Biochemist: The target is small ribosomal subunit protein bS6 from Bacillota: MNKYELALVLSPALDDEGRAAEVAKVQAVLERFGAKIEKVDDWGKRKLAYEIQKVNEGFYSFTTFEAPASAPAEIEARMRIMENVLRYLIIRKEA

The starting design is a 64-residue minibinder: QADQEAFDRLIDLADMIPEMSYDDIDLLLEMALEQAKKSGYSAAFELIYYEVKEARRDKRRREQ

Structure prediction before any mutation:
């Protein structure tokens, strides 16, 4: 088990209910691949440094989790095709 | 709170990248690295650094 942090940027077009649903989908993807979520830090809506598909804002959150070493690649593959996920980045943390 | 404010300042500067020289964009990248050392979440720093690099690459492509 390794420690990771996920940076997640969601579409600003989501309303509160849709954003909660999208967060739940991401958390389910994490857990599907063996992640144990330790902390979720919600930074709210903020500008993007680089405009994506006519959007210049997004909802930022940061999730700390533990998972098997195989999990990040599988999680990224799933998030890559999620329409409301504008950006994601998984980094490994020192344990 | 300080990490979020530093992040927001970097984002505001990054919004000006289309009008910046490449030397100034490289300075912005150095500022992002310095902020990570002082105050940042690792993932937040890595994300904005990556986003600024993408914006720089896109600017070069448009100008070619």
């Amino acid at each position: 088990m390794n420690k990771y942090e996920l940076a997640l940027v969601l579409s600003p077009a989501l309303d509160d209910e849709g954003r909660a649903a999208e967060v739940a989908k991401v958390q389910a993807v994490l857990e599907r691949f063996g992640a144990k979520i330790e902390k979720v830090d919600d930074w709210g809506k903020r500008k993007l440094a680089y405009e994506i598909q006519k959007v210049n804002e997004g909802f930022y959150s940061f999730t700390t989790f533990e998972a098997p070493a195989s999990a990040p690649a599988e999680i990224e593959a799933r998030m890559r095709i999620m329409e409301n996920v504008l950006r994601y980045l998984i980094i490994r943390k020192e344990a | 709170q300080a990490d979020q404010e530093a992040f927001d300042r970097l984002i505001d500067l990054a919004d000006m990248i289309p009008e910046m020289s490449y030397d100034d964009i490289d300075l912005l990248l150095e500022m992002a690295l310095e902020q990570a050392k002082k105050s940042g979440y690792s993932a937040a720093f890595e994300l904005i650094y990556y986003e600024v690099k993408e914006a720089r690459r896109d600017k070069r492509r448009r100008e070619q």

Where do they meet?

Structural biologist: On the target's sheet and an adjoining loop. The binder's first helix lies against target W43, R46, K47, A49 and Y60. Its third helix crosses target E5, A7, F62, R87, L89 and I91 and reaches target Y50 in the loop. Every structure and effect here is predicted by a model, with no binding measured.

Biochemist: What does D15N do?

Structural biologist: This variant is predicted to bind better and becomes the parent sequence. D15, in the binder's first helix, has no stable contact, whereas N15 hydrogen bonds to the backbone of target L48. An amide can donate a hydrogen bond where a carboxylate cannot, which may explain the gain, though contacts around target A49 and Y50 also shift.

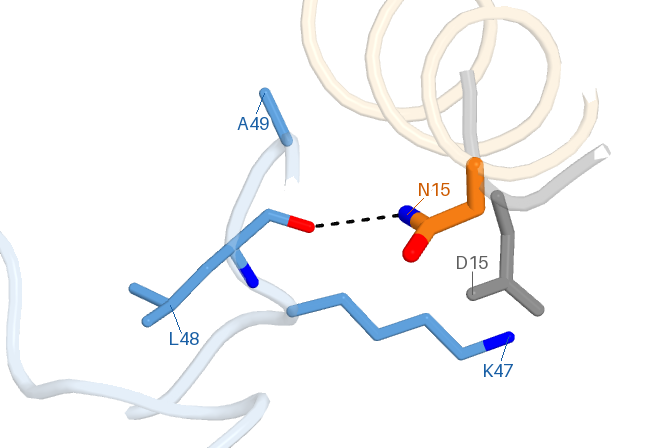
D15N beside target K47, L48 and A49, with the old side chain gray, the new one orange and target residues blue. Only one of the repeated predictions is pictured each time, with dashes for its possible hydrogen bonds; some don't hold up in repeat predictions, and the text doesn't count them.

Biochemist: And E54D, in the third helix?

Structural biologist: Predicted binding is about the same, so the parent sequence keeps E54. The glutamate rests against target Y50, while aspartate, one carbon shorter, only grazes it. That contact seems to contribute little.

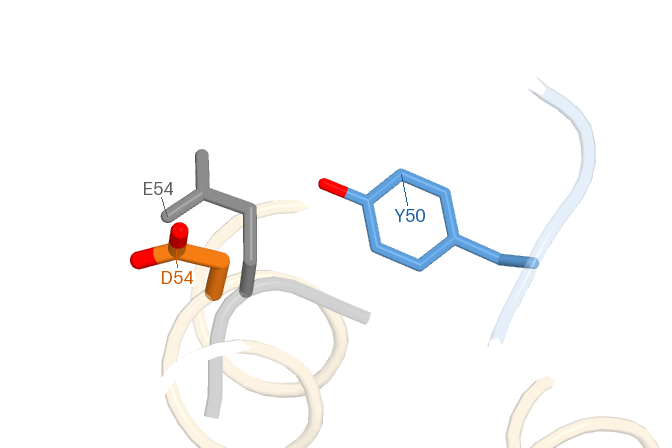
E54D next to target Y50.

Biochemist: What about E46M, in the same helix?

Structural biologist: It is predicted to bind far better, and M46 joins N15 in the parent sequence. Both glutamate and methionine lie against target I91, so the partner stays while the chemistry changes. A flexible, nonpolar side chain probably suits that hydrophobic surface better than a carboxylate, which is costly to shield from water.

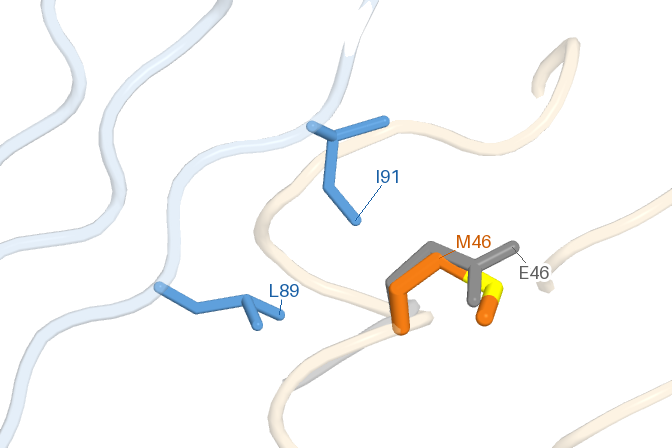
E46M with target L89 and I91.

Biochemist: How does Y41T fare, in the binder's loop?

Structural biologist: It leaves predicted binding essentially unchanged and is not carried forward. Y41 makes a backbone hydrogen bond to target K93, while T41 sits against target W43 and F62. Other contacts adjust, including a new backbone hydrogen bond from binder S42 to target E5. The gains and losses may simply cancel.

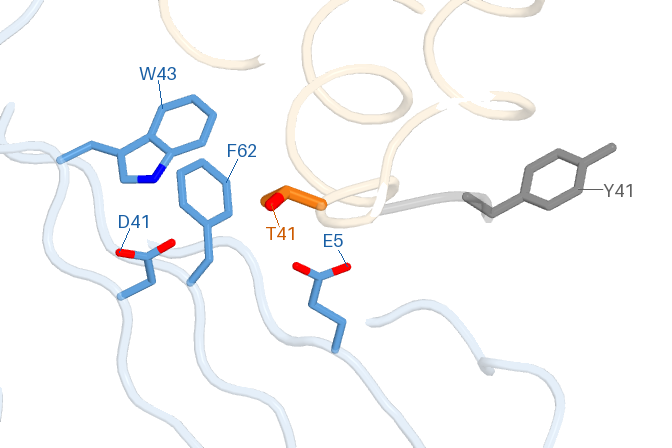
Y41T with target E5, D41, W43 and F62, the old binder overlaid on the new pose.

Biochemist: What happens with F7W, in the first helix?

Structural biologist: This variant is predicted to bind worse. Binder F7 nestles against target W43 and Y60. Tryptophan keeps both and also reaches target R46, so touching more is not necessarily better. The larger ring may fit less comfortably.

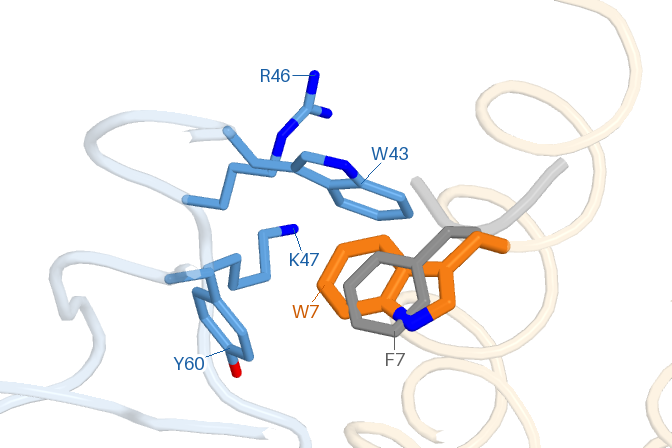
F7W among target W43, R46, K47 and Y60.

Biochemist: And F7I?

Structural biologist: With isoleucine, the design is predicted to bind far worse. I7 still meets target W43 but loses Y60, and binder I11, E51 and E54 give up contacts with the target loop. A shorter, branched side chain apparently cannot bridge the two aromatics as a flat ring does.

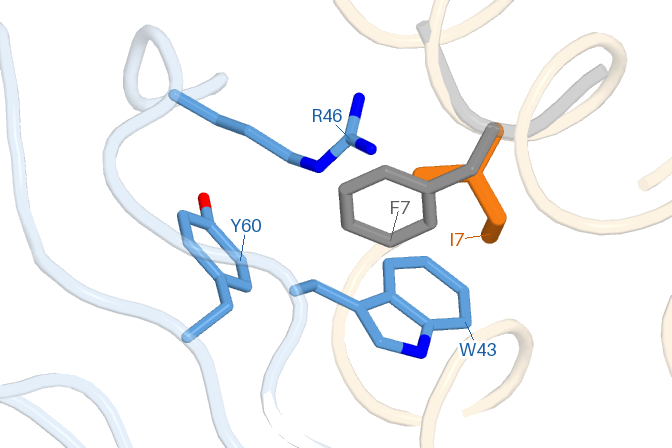
F7I with target W43, R46 and Y60.

Biochemist: What does D12Q do, further along that helix?

Structural biologist: It is predicted to bind worse. Binder D12 forms a salt bridge with target K47, while the neutral glutamine finds no lasting partner. The negative charge is probably what makes this position useful.

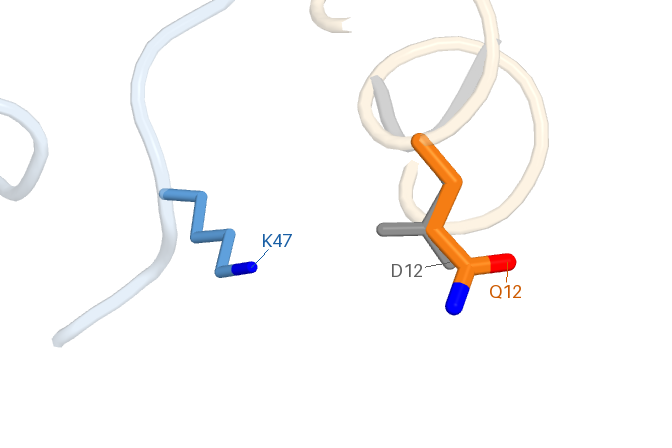
D12Q near target K47.

Biochemist: How about A14R?

Structural biologist: That variant is predicted to bind far worse. The methyl of A14, on the binder's first helix, sits against target A49. Arginine lies against target L48 instead, and binder I11 loses A49 too. Binder Q4 and E51 also lose packing, suggesting that the long, charged side chain disturbs how the binder seats.

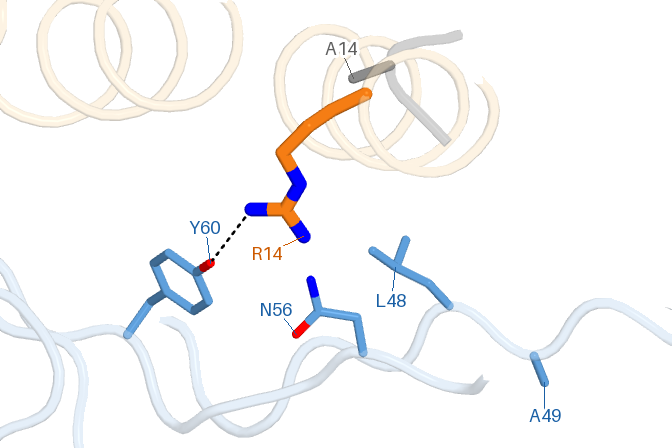
A14R with target L48, A49, N56 and Y60.

Biochemist: What comes of A43S, early in the third helix?

Structural biologist: It is predicted to bind far worse. Binder A43 touches target E5 and A7 and makes a backbone hydrogen bond to E5. Serine touches both and also bonds to E5, so the local contacts do not explain the drop. Perhaps a hydroxyl is costly to bury there.

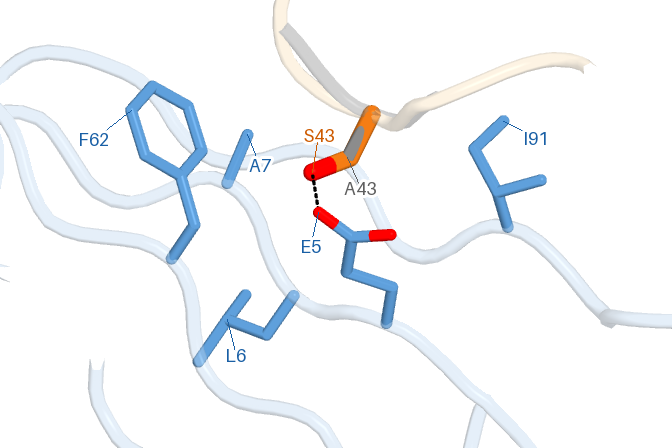
A43S among target E5, L6, A7, F62 and I91.

Biochemist: And A14V?

Structural biologist: The valine variant is predicted to bind far worse. It contacts target A49 just as alanine does, but carries two extra methyl groups. Taken with arginine, this suggests limited room beside the target loop. Valine is also less favorable in a helix.

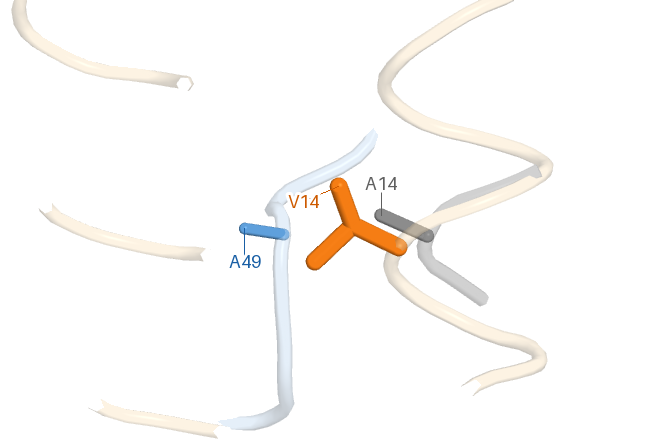
A14V against target A49.

Biochemist: What does Q4M do, near the binder's N terminus?

Structural biologist: It is predicted to bind about as well as the parent sequence, which keeps Q4. Glutamine lies along target W43 and R46 and hydrogen bonds to R46. Methionine keeps the packing without the bond, so that bond seems dispensable, or is offset by nonpolar contact.

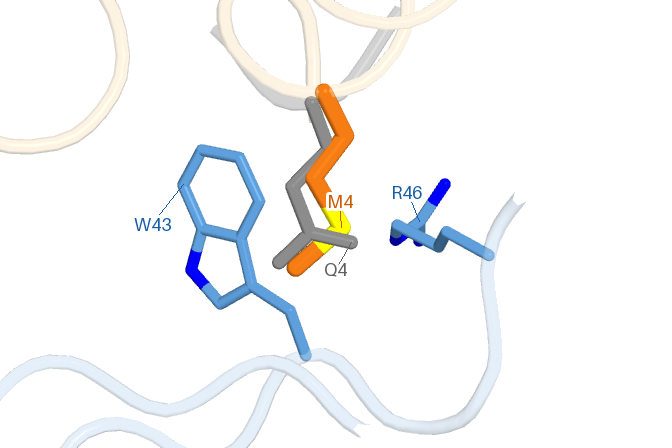
Q4M beside target W43 and R46.

Biochemist: What about F7Y?

Structural biologist: This one is predicted to bind far worse. Tyrosine meets target W43 and Y60 as phenylalanine does. Binder L47 loses target A7, but that also happens with Y41T at no net cost, so the contacts give no clear cause. The added hydroxyl may be poorly accommodated.

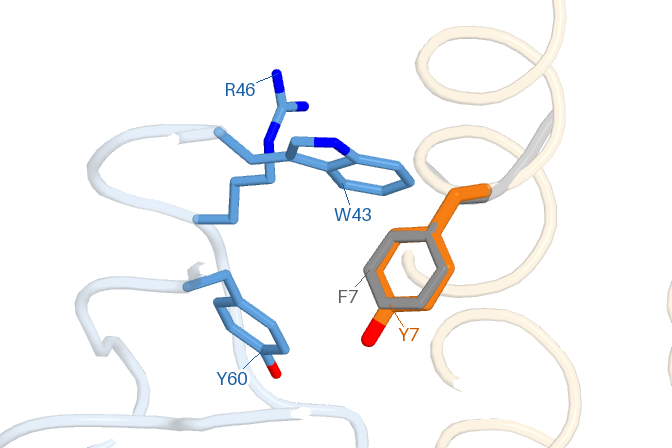
F7Y with target W43, R46 and Y60.

Biochemist: How does A43M fare?

Structural biologist: It is predicted to bind far worse. Alanine sits against target E5 and A7, but with methionine the binder cannot be placed reliably, so there are no new contacts to interpret. A plausible inference is that the helix lies too close to the sheet for a long side chain.

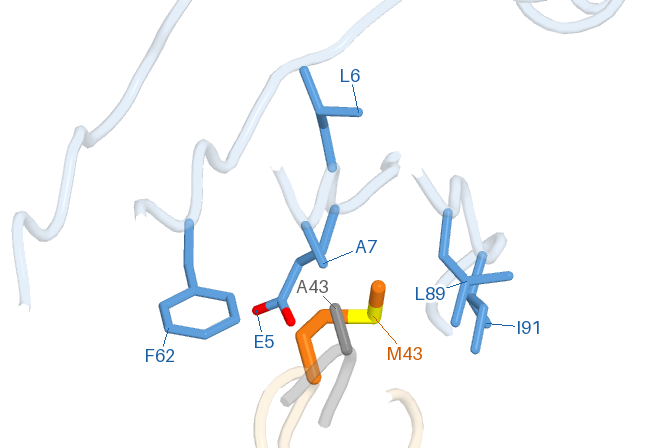
A43M with target E5, L6, A7, F62, L89 and I91.

Biochemist: And A43F?

Structural biologist: It too is predicted to bind far worse, and its position on the target is again uncertain. A rigid ring would need much more room beside target E5 and A7 than a methyl. Together, the substitutions at binder position 43 point to a need for something both small and nonpolar.

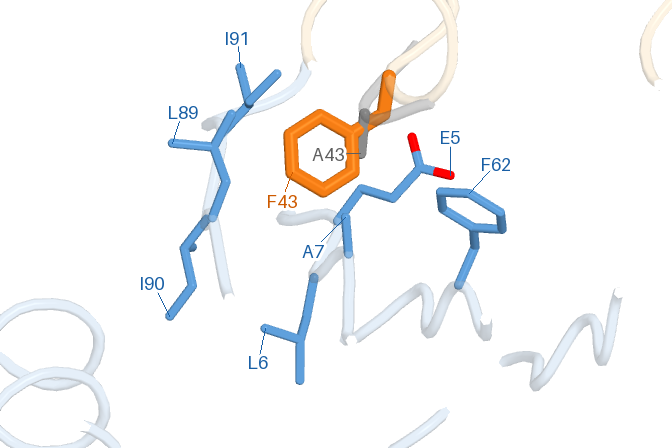
A43F with target E5, A7, F62, L89, I91 and their neighbors.

Biochemist: What is the effect of Q4L?

Structural biologist: The leucine variant is predicted to bind worse. It keeps target W43 but loses both the hydrogen bond and the packing with target R46. Since methionine gives up only the bond without penalty, reaching R46 with a longer side chain seems to be what counts.

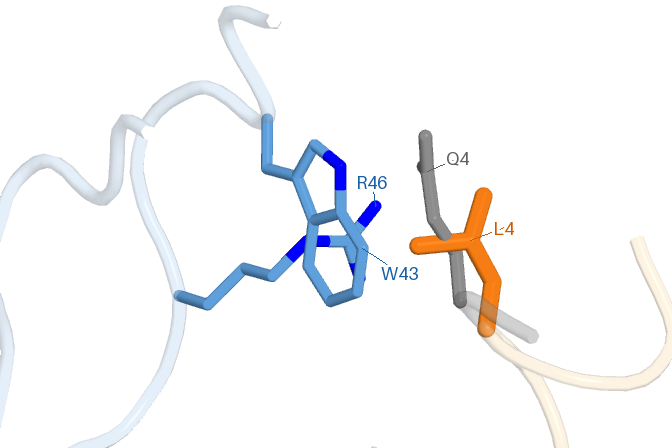
Q4L beside target W43 and R46.

Biochemist: What about S42P, at the start of the third helix?

Structural biologist: It is predicted to bind better and enters the parent sequence. Serine only brushes target E5 and K93, while proline settles against both and against target I91. Binder Y41 trades its backbone bond to target K93 for a hydrogen bond to target D41, and gains packing with target D41 and W43. Proline suits a helix's first turn, so it may help by stiffening this junction as well as adding surface.

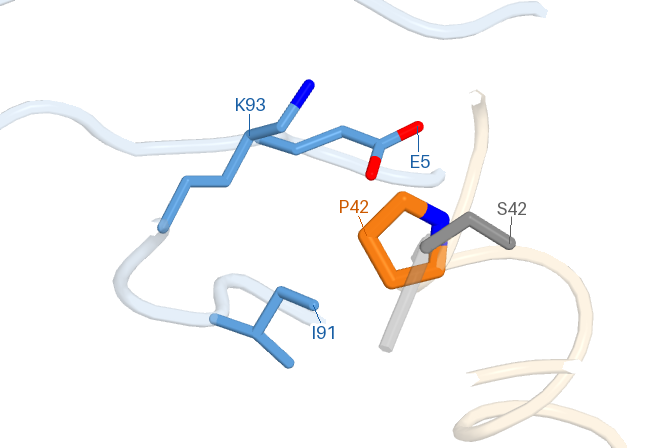
S42P with target E5, I91 and K93.

Biochemist: And A44L, close by?

Structural biologist: Compared with the new parent sequence, it is predicted to bind far worse. Binder A44 rests on target W43 and F62. Leucine adds target A7, but binder Q4, P42 and L47 lose packing with target R46, K93 and Y60, respectively. The extra bulk probably props the binder away from the sheet.

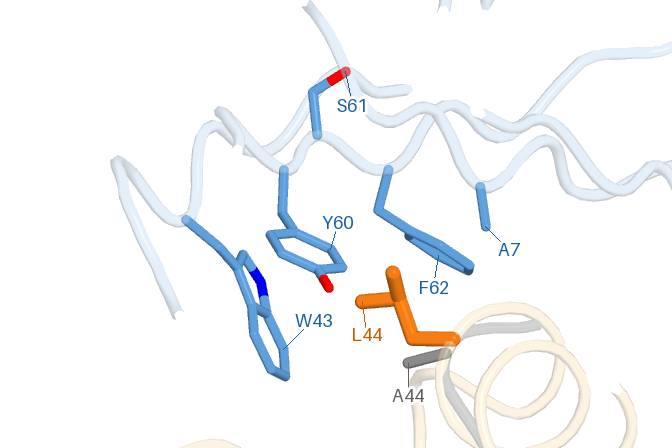
A44L among target A7, W43, Y60, S61 and F62.

Biochemist: What does F7I do now that binder P42 is present?

Structural biologist: It is predicted to bind worse, a milder drop than before, and F7 stays. Here phenylalanine touches target W43, R46 and Y60, while isoleucine retains only W43. Binder I48 and E51 gain contacts with target A49, which may partly compensate.

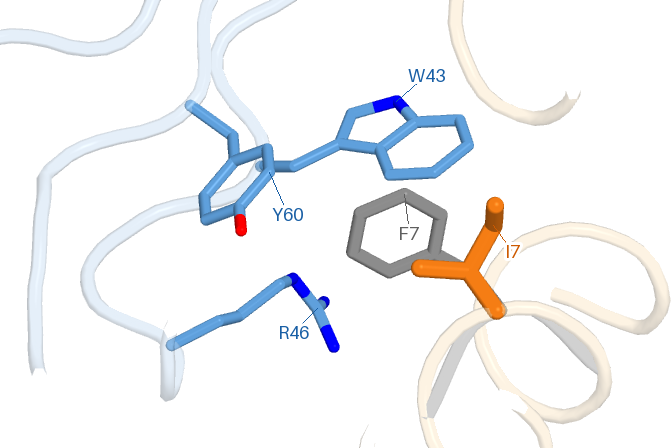
F7I in the P42 binder, with target W43, R46 and Y60.

Biochemist: Which sequence is best overall?

Structural biologist: The one carrying D15N/S42P/E46M, predicted to bind far better than the start, with a confidently modelled interface: QADQEAFDRLIDLANMIPEMSYDDIDLLLEMALEQAKKSGYPAAFMLIYYEVKEARRDKRRREQ

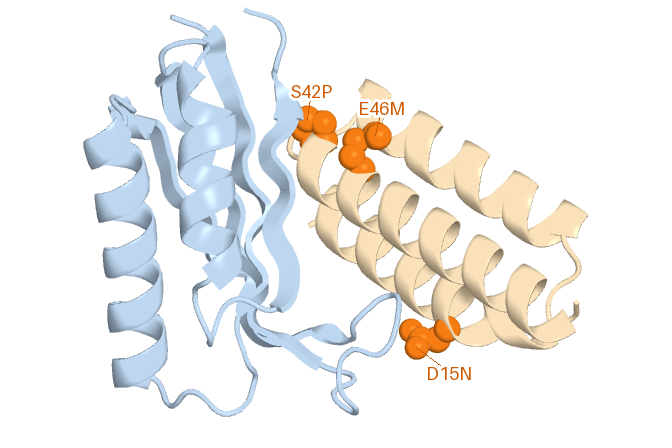
The whole final complex, target pale blue and binder pale orange, with side chains that differ from the start as orange spheres.

Biochemist: So what does this target want from a binder?

Structural biologist: The predictions favor nonpolar cover for its sheet: binder M46 on target I91, binder P42 beside it, and binder F7 against target W43 and Y60. Along target K47 and L48, they favor polar partners, with the acidic binder D12 facing the lysine and the amide of binder N15 facing the leucine's backbone. Binder position 4 takes glutamine or methionine, both long enough to reach target R46, and positions 41 and 54 tolerate the mutations tried.

They also favor alanine at binder positions 14, 43 and 44, where the helices appear to approach the target closely. The changes to avoid are extra bulk at those alanines, a hydroxyl at binder position 7 or 43, isoleucine or tryptophan in place of F7, leucine in place of Q4, and loss of the charge on D12.